Biochemist: The target is an Mth938-like domain-containing protein from Paracoccaceae. Where does our nanobody sit on it?

Structural biologist: Across a helical patch and the neighbouring strands and loops. The structures and binding outcomes here are all predictions, with no measurements behind them.

Biochemist: Here is the target: MSLLTEANFGASLPIDGYGPGFFRVAGEVHYGNLWLMADQKGDWGGLDDFAALEALSGQIDLLFVGTGPQLAHLPKPLVDALEARGIMCEPMATPTAARSYNVLLSEGRRVGCALLAMPEKV

And the starting nanobody: QVQLQESGGGLVQAGGSLRLSCAASGRTFGIYFMGWYRQAPGKEREFVATILRSGFALYADSVKGRFTISRDNAKNTVYLQMNSLKPEDTAVYYCAALDESLGLPDNGRPTRDYWGQGTQVTVSS

Predicted starting complex, target first:
């Protein structure tokens, strides 16, 4: 796989790829669940970890939440906590969330994502 | 697989209004985002508005407060209500959609999956 420089993300961090248990972000591998927005990223504790995502208040309008290989419902406490801070949550399967984040990021929207990593092969 | 058909473009005087429509047909079950982009002569295509299946909408700063995007999920149709039109709004307006069932594009290019042919909006002073 080759990295293309045709799209200009500036200082923003796109998702270049993913596999079992990892993401590649701007050429760097991140193991485990990930939160990501603009020029920042970090570990995410999954659907019960509100604190890392609450810190994004005032910086994004929309958070794509990747729920793994298939769409799943988000816990109501998570949705409520983020909506109280002005962040709309959109659950998606992780591949769809990663792609949606890249597209809207490239269009200059204030978006982030919080992604459950794809499972190891069983 | 998915076809997008715009309508409602035309010539209007500054301060006027137009309503654009975009009907999606074909295999539309995976369509999550639908939106509008525009391209003025000699300029790059730019984002105008997008709406999620949930009805949550995002707008470019240049149109916020003047344009409203809405969605009729039963008809797979989105609308762009354009009020207080300015000569700077003159452009070809494209409908576009993102298919949530598709993965990351191969070459890393972030783009919408489906595009309409465009409809001309001309705002005279």
């Amino acid at each position: 796989m080759s990295l293309l420089t045709e799209a200009n993300f500036g200082a923003s961090l796109p998702i270049d790829g993913y596999g079992p248990g990892f993401f590649r972000v701007a050429g760097e591998v991140h193991y485990g669940n990930l939160w990501l927005m603009a020029d920042q990223k970090g570990d995410w504790g999954g659907l019960d970890d509100f604190a890392a995502l609450e810190a994004l208040s005032g910086q994004i309008d929309l958070l794509f939440v990747g729920t793994g290989p298939q769409l799943a419902h988000l816990p109501k406490p998570l949705v409520d906590a983020l909506e109280a801070r002005g962040i709309m949550c959109e659950p998606m399967a992780t591949p769809t969330a990663a792609r949606s984040y890249n597209v809207l990021l490239s269009e200059g929207r204030r978006v982030g994502c919080a992604l459950l990593a794809m499972p190891e092969k069983v | 697989q998915v076809q997008l058909q715009e309508s409602g473009g035309g010539l209007v005087q500054a301060g006027g209004s137009l309503r654009l429509s975009c009907a999606a047909s074909g295999r539309t079950f995976g369509i999550y985002f639908m939106g509008w982009y525009r391209q003025a002569p000699g300029k790059e295509r730019e984002f105008v508005a997008t709406i999620l299946r949930s009805g949550f909408a995002l707008y470019a700063d240049s149109v916020k407060g003047r344009f409203t995007i809405s969605r009729d999920n039963a008809k797979n149709t989105v609308y762009l209500q354009m009020n207080s039109l300015k000569p700077e709004d003159t452009a070809v307006y494209y409908c576009a959609a993102l298919d949530e069932s598709l993965g990351l594009p191969d070459n890393g290019r972030p783009t919408r999956d489906y595009w309409g042919q465009g409809t001309q909006v001309t705002v005279s002073s």

Numbering is sequential along each chain, with no antibody scheme. Each step mutates the template, the best design so far. What does L104S/R112Y do?

Structural biologist: In CDR3, binder L104 rests against target G17, Y18, A98 and R99, while R112 touches target V103 and forms a salt bridge with E107. The pair is predicted to diminish binding. No reliable pose emerges, and this step cannot separate the two mutations.

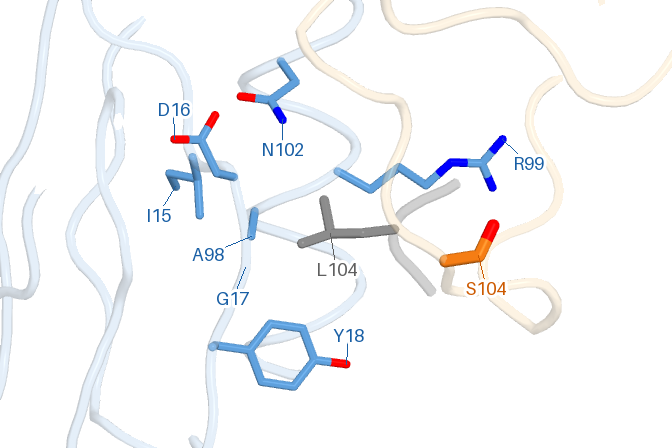
L104S near target G17, Y18, A98 and R99, with the old side chain gray, the new one orange and target residues blue. The close-ups each come from a single predicted structure, whose polar contacts are dashed; the text goes by what most predictions agree on, which may be fewer bonds.

Biochemist: And L52K/L102Q?

Structural biologist: L52 in CDR2 lies against target L62 and E90, and L102 in CDR3 only grazes target R99. Predicted binding is weaker, with an uncertain pose. Any attraction between lysine and E90 apparently fails to make up for the two leucines.

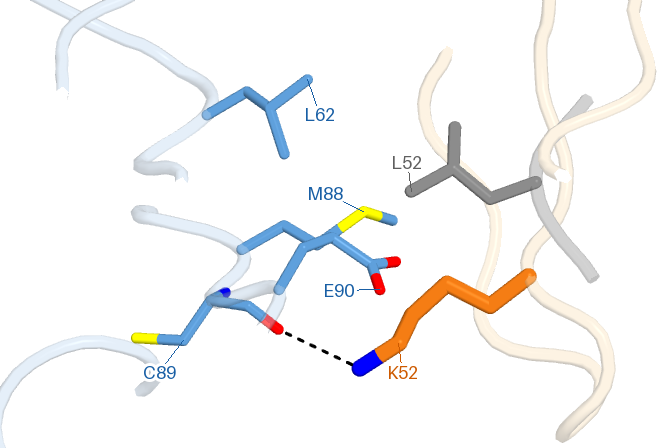
L52K beside target L62, M88 and E90.

Biochemist: What about N107S?

Structural biologist: This CDR3 asparagine just brushes target L4. Predicted binding is essentially unchanged, so the template stays. Serine finds no lasting contact, and binder G103 loses a backbone hydrogen bond to target R99, seemingly at little cost.

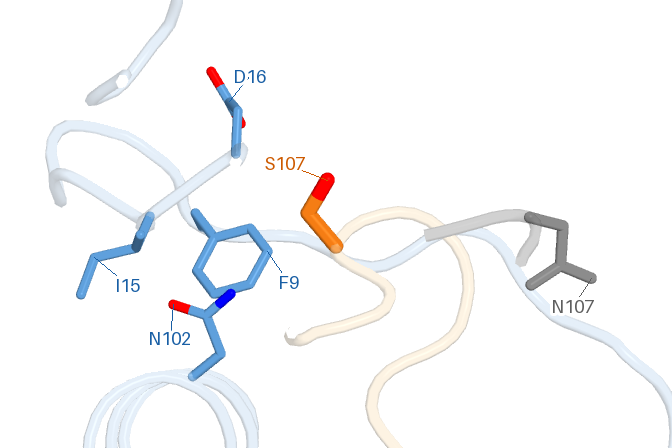
N107S with target F9, I15, D16 and N102.

Biochemist: How does L52N fare?

Structural biologist: It replaces only the leucine touching target L62 and E90, and comes out far behind in the prediction. There is no trustworthy pose, but I infer that a short polar amide cannot supply leucine's hydrophobic packing.

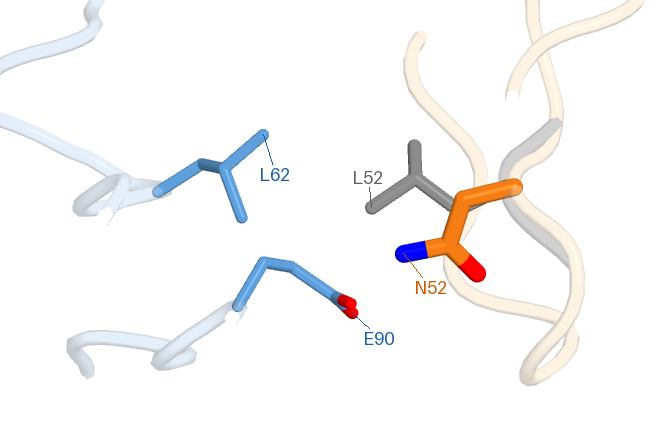
L52N next to target L62 and E90.

Biochemist: What happens with P110G/R112Y?

Structural biologist: P110 in CDR3 nestles among target F9, N102, V103 and S106, and R112 pairs with target E107. Predicted binding is weaker, and the placement is unclear. Glycine may loosen the loop, though its own share is unknown.

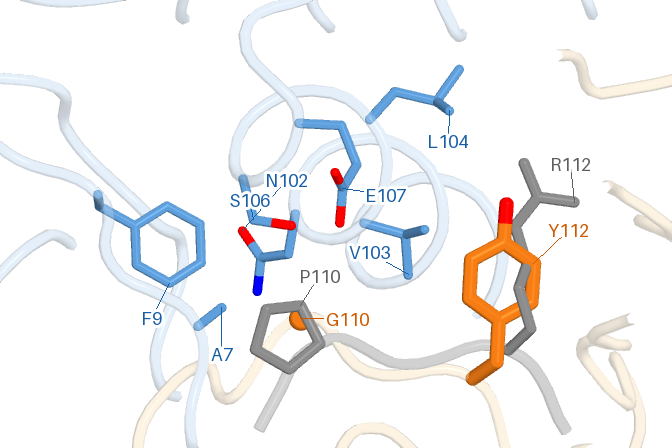
P110G/R112Y among target F9, N102, V103, S106 and E107.

Biochemist: And R112Y by itself?

Structural biologist: Replacing the arginine that meets target V103 and E107 is predicted to diminish binding here too. The new contacts are uncertain, but neutral tyrosine cannot form a salt bridge. That loss may contribute to both earlier pairs containing it.

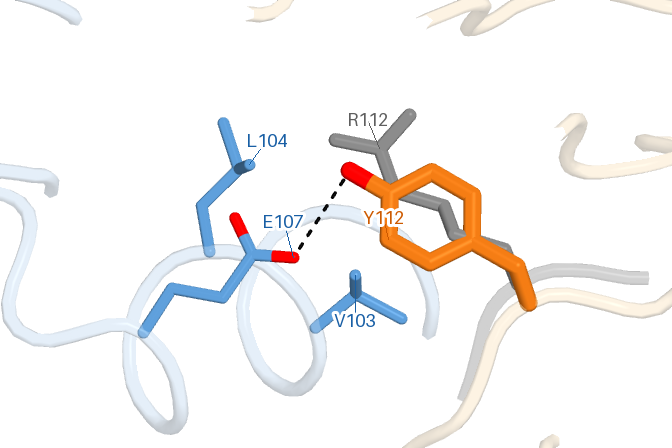
R112Y facing target V103, L104 and E107.

Biochemist: What does Y59S do?

Structural biologist: Y59 in CDR2 has a backbone hydrogen bond with target R109. The variant comes out behind in the prediction and lacks a dependable pose. The contacts don't explain this, since serine keeps the same backbone.

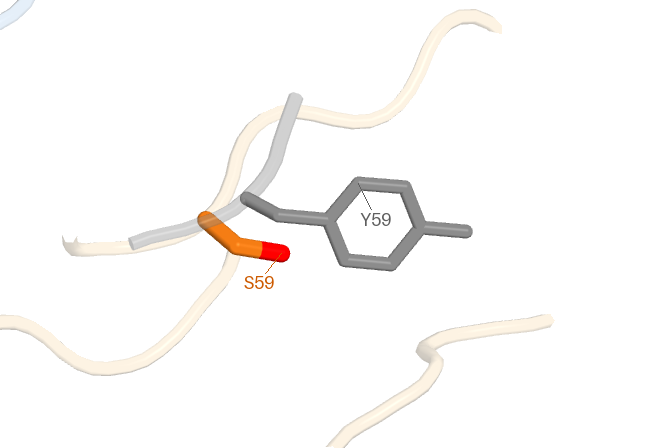
Y59S, with no target residue near enough to be drawn.

Biochemist: How about F33V/S101R?

Structural biologist: F33 in CDR1 presses on target F64, M92, S100 and L104, whereas S101 in CDR3 has no steady partner. Predicted binding is much weaker, with no clear pose. Valine may fit this largely hydrophobic patch poorly, or the added arginine may interfere.

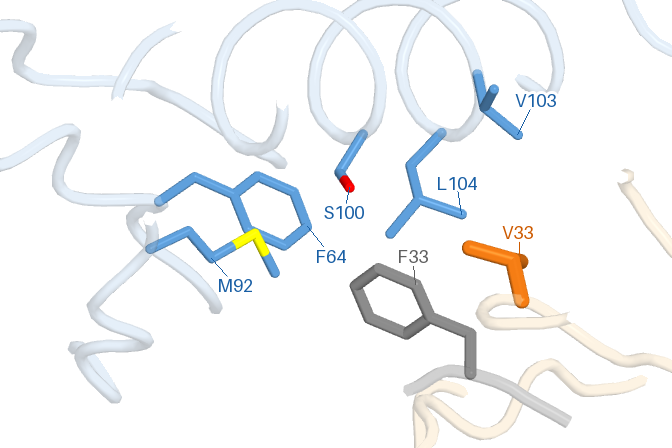
F33V amid target F64, M92, S100 and L104.

Biochemist: And G108L?

Structural biologist: This CDR3 glycine has no consistent contact with the target. The mutation is predicted to boost binding greatly, and the variant becomes the template. Leucine reaches target I15, D16, G17, Y18, A98 and R99, with a backbone hydrogen bond to N102. Nearby, binder P105 takes over packing against target Y18 from binder L104. The likely gain is hydrophobic bulk in an underfilled spot, perhaps with a stiffer loop.

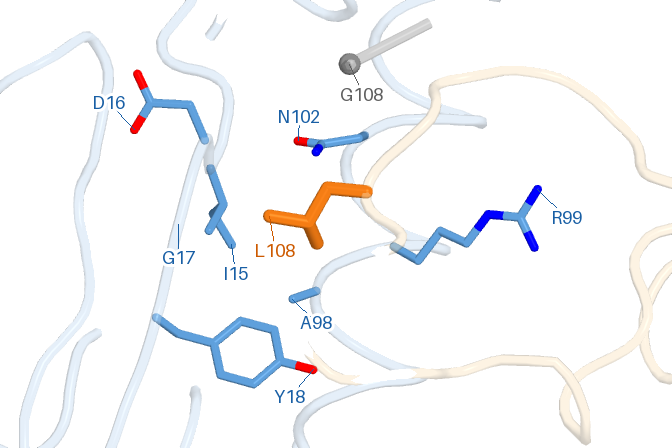
G108L surrounded by target I15, G17, Y18, A98, R99 and N102.

Biochemist: What about L52R/R112N on that template?

Structural biologist: L52 still touches target L62 and E90, and R112 still bridges to target E107. This pair comes out far behind in the prediction. No pose is convincing, but giving up both a hydrophobic contact and a charge pair fits the earlier results at these positions.

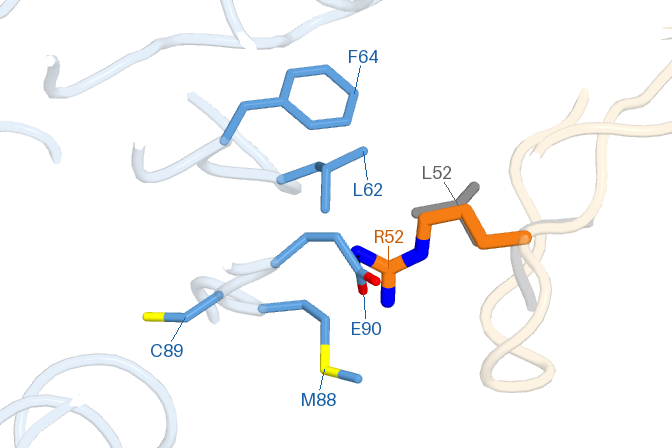
L52R near target L62, F64, M88 and E90.

Biochemist: What comes of G103V/L104S?

Structural biologist: Binder G103 skims target Y18 and P95, and binder L104 now has a backbone hydrogen bond with Y18. Predicted binding is stronger, so both mutations join the template. Valine settles against target P95, T96 and R99, while serine hardly reaches Y18. The added packing plausibly helps, though neither mutation is isolated.

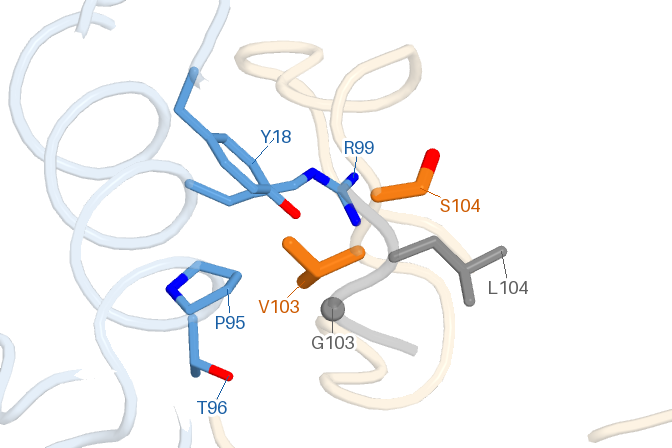
G103V/L104S beside target Y18, P95, T96 and R99.

Biochemist: And F33Q/S104F?

Structural biologist: F33 contacts target F64, M92, S100 and L104, and binder S104 grazes target Y18. The variant comes out level in the prediction, and the template stands. Glutamine only brushes target S100 and L104, and the new phenylalanine scarcely meets Y18. So the ring at binder position 33 seems dispensable here, unless the two mutations offset each other.

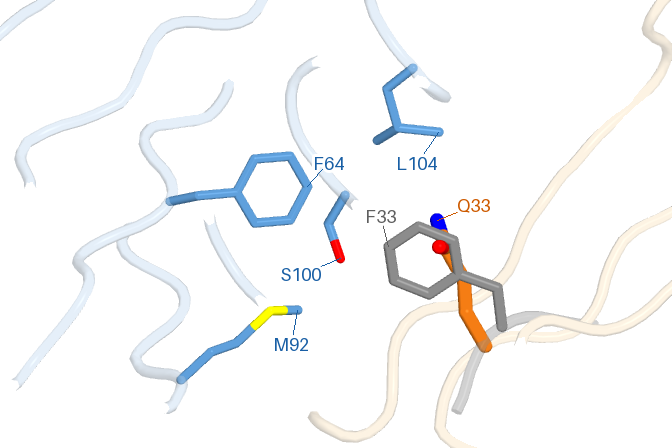
F33Q with target F64, M92, S100 and L104.

Biochemist: How does Y32I/F33L fare?

Structural biologist: In CDR1, Y32 hydrogen-bonds to target E90 and leans on E90 and M92, while F33 holds the patch just described. The pair comes out ahead in the prediction and enters the template. Isoleucine touches target T96, and leucine keeps target S100 and L104. Binder L52 also gains target F64, binder L98 gains target S100, and binder E100 hydrogen-bonds to target T96. Smaller side chains may let their neighbours seat better, but neither mutation can take sole credit.

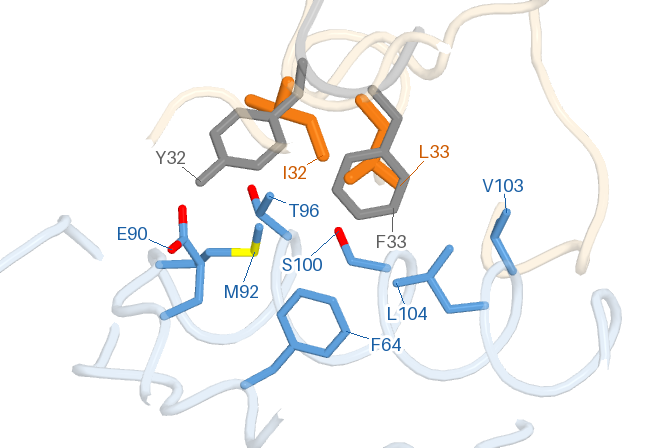
Y32I/F33L near target E90, M92, T96, S100 and L104.

Biochemist: What does V103Y/L108N do?

Structural biologist: Binder V103 rests on target P95 and R99, and L108 against target I15, G17, Y18, A98 and R99. Together the mutations are predicted to diminish binding. Tyrosine keeps valine's partners. Asparagine hydrogen-bonds to the target I15 backbone and retains the backbone bond with N102, but packs only against R99. That lost packing is the likelier cause, though tyrosine may contribute.

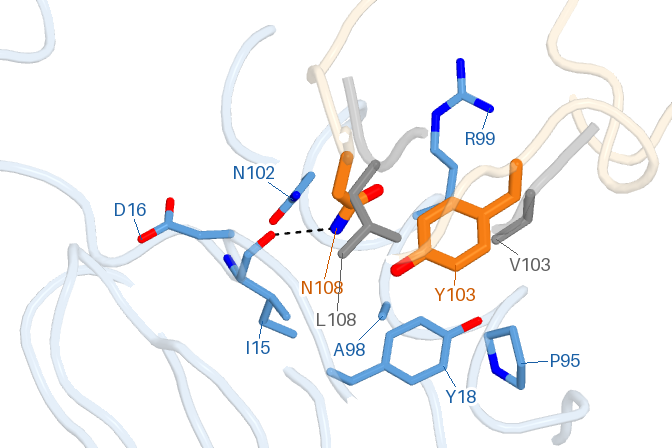
V103Y/L108N among target I15, Y18, P95, R99 and N102.

Biochemist: And L98Q/T111E?

Structural biologist: In CDR3, L98 lies along target R99, S100 and V103, and T111 has a backbone hydrogen bond with R99. Predicted binding is about the same, so neither is kept. Glutamate preserves that bond, which needs no particular side chain. Glutamine makes only glancing contact, but binder L33 picks up target V103, perhaps compensating.

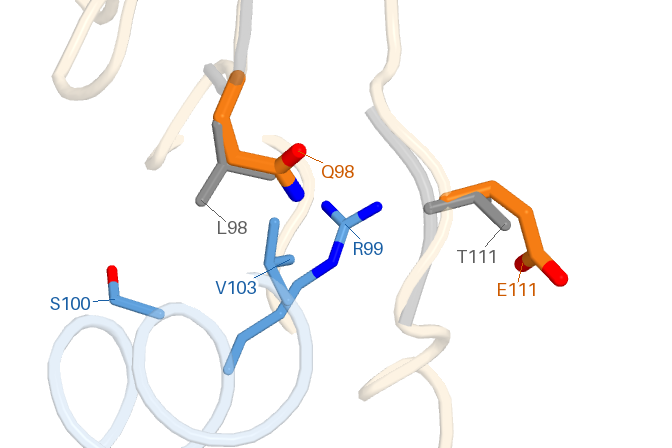
L98Q/T111E alongside target R99, S100 and V103.

Biochemist: What about E100Y/R112K?

Structural biologist: E100 in CDR3 touches and hydrogen-bonds to target T96, and R112 engages target V103 and E107. Predicted binding is weaker. Tyrosine stays against T96 without the hydrogen bond, while lysine keeps both the packing and the salt bridge. The missing bond may be responsible, although lysine could also be an imperfect substitute.

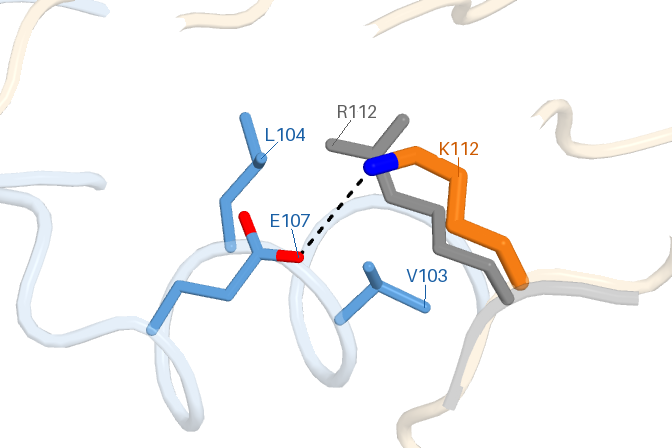
R112K opposite target V103, L104 and E107.

Biochemist: Which design ranks highest overall?

Structural biologist: The template carrying Y32I/F33L/G103V/L104S/G108L. Its predicted binding is far stronger than the starting nanobody's, and its interface is modelled with confidence.

Its sequence is: QVQLQESGGGLVQAGGSLRLSCAASGRTFGIILMGWYRQAPGKEREFVATILRSGFALYADSVKGRFTISRDNAKNTVYLQMNSLKPEDTAVYYCAALDESLVSPDNLRPTRDYWGQGTQVTVSS

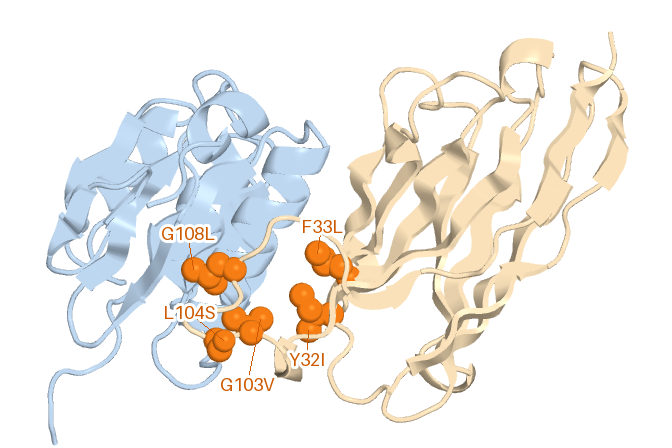
The final complex, with the target pale blue, the binder pale orange and side chains that differ from the start as orange spheres.

Biochemist: So what does this target want from a binder?

Structural biologist: The predictions most clearly favor leucine at binder position 108, between target I15, Y18 and A98, and leucine at 52, against target L62 and F64. They also favor arginine at binder 112 to pair with target E107, and keeping binder Y59, for unclear reasons.

Paired mutations give more tentative support to aliphatic side chains at binder 32, 33 and 103 (isoleucine, leucine and valine), proline at 110, and glutamate at 100 to hydrogen-bond with target T96. Binder positions 98, 107 and 111 seem to tolerate the replacements tried. The predictions argue against polar or positively charged residues at 52 and losing the positive charge at 112, and less certainly against valine at 33 and asparagine at 108.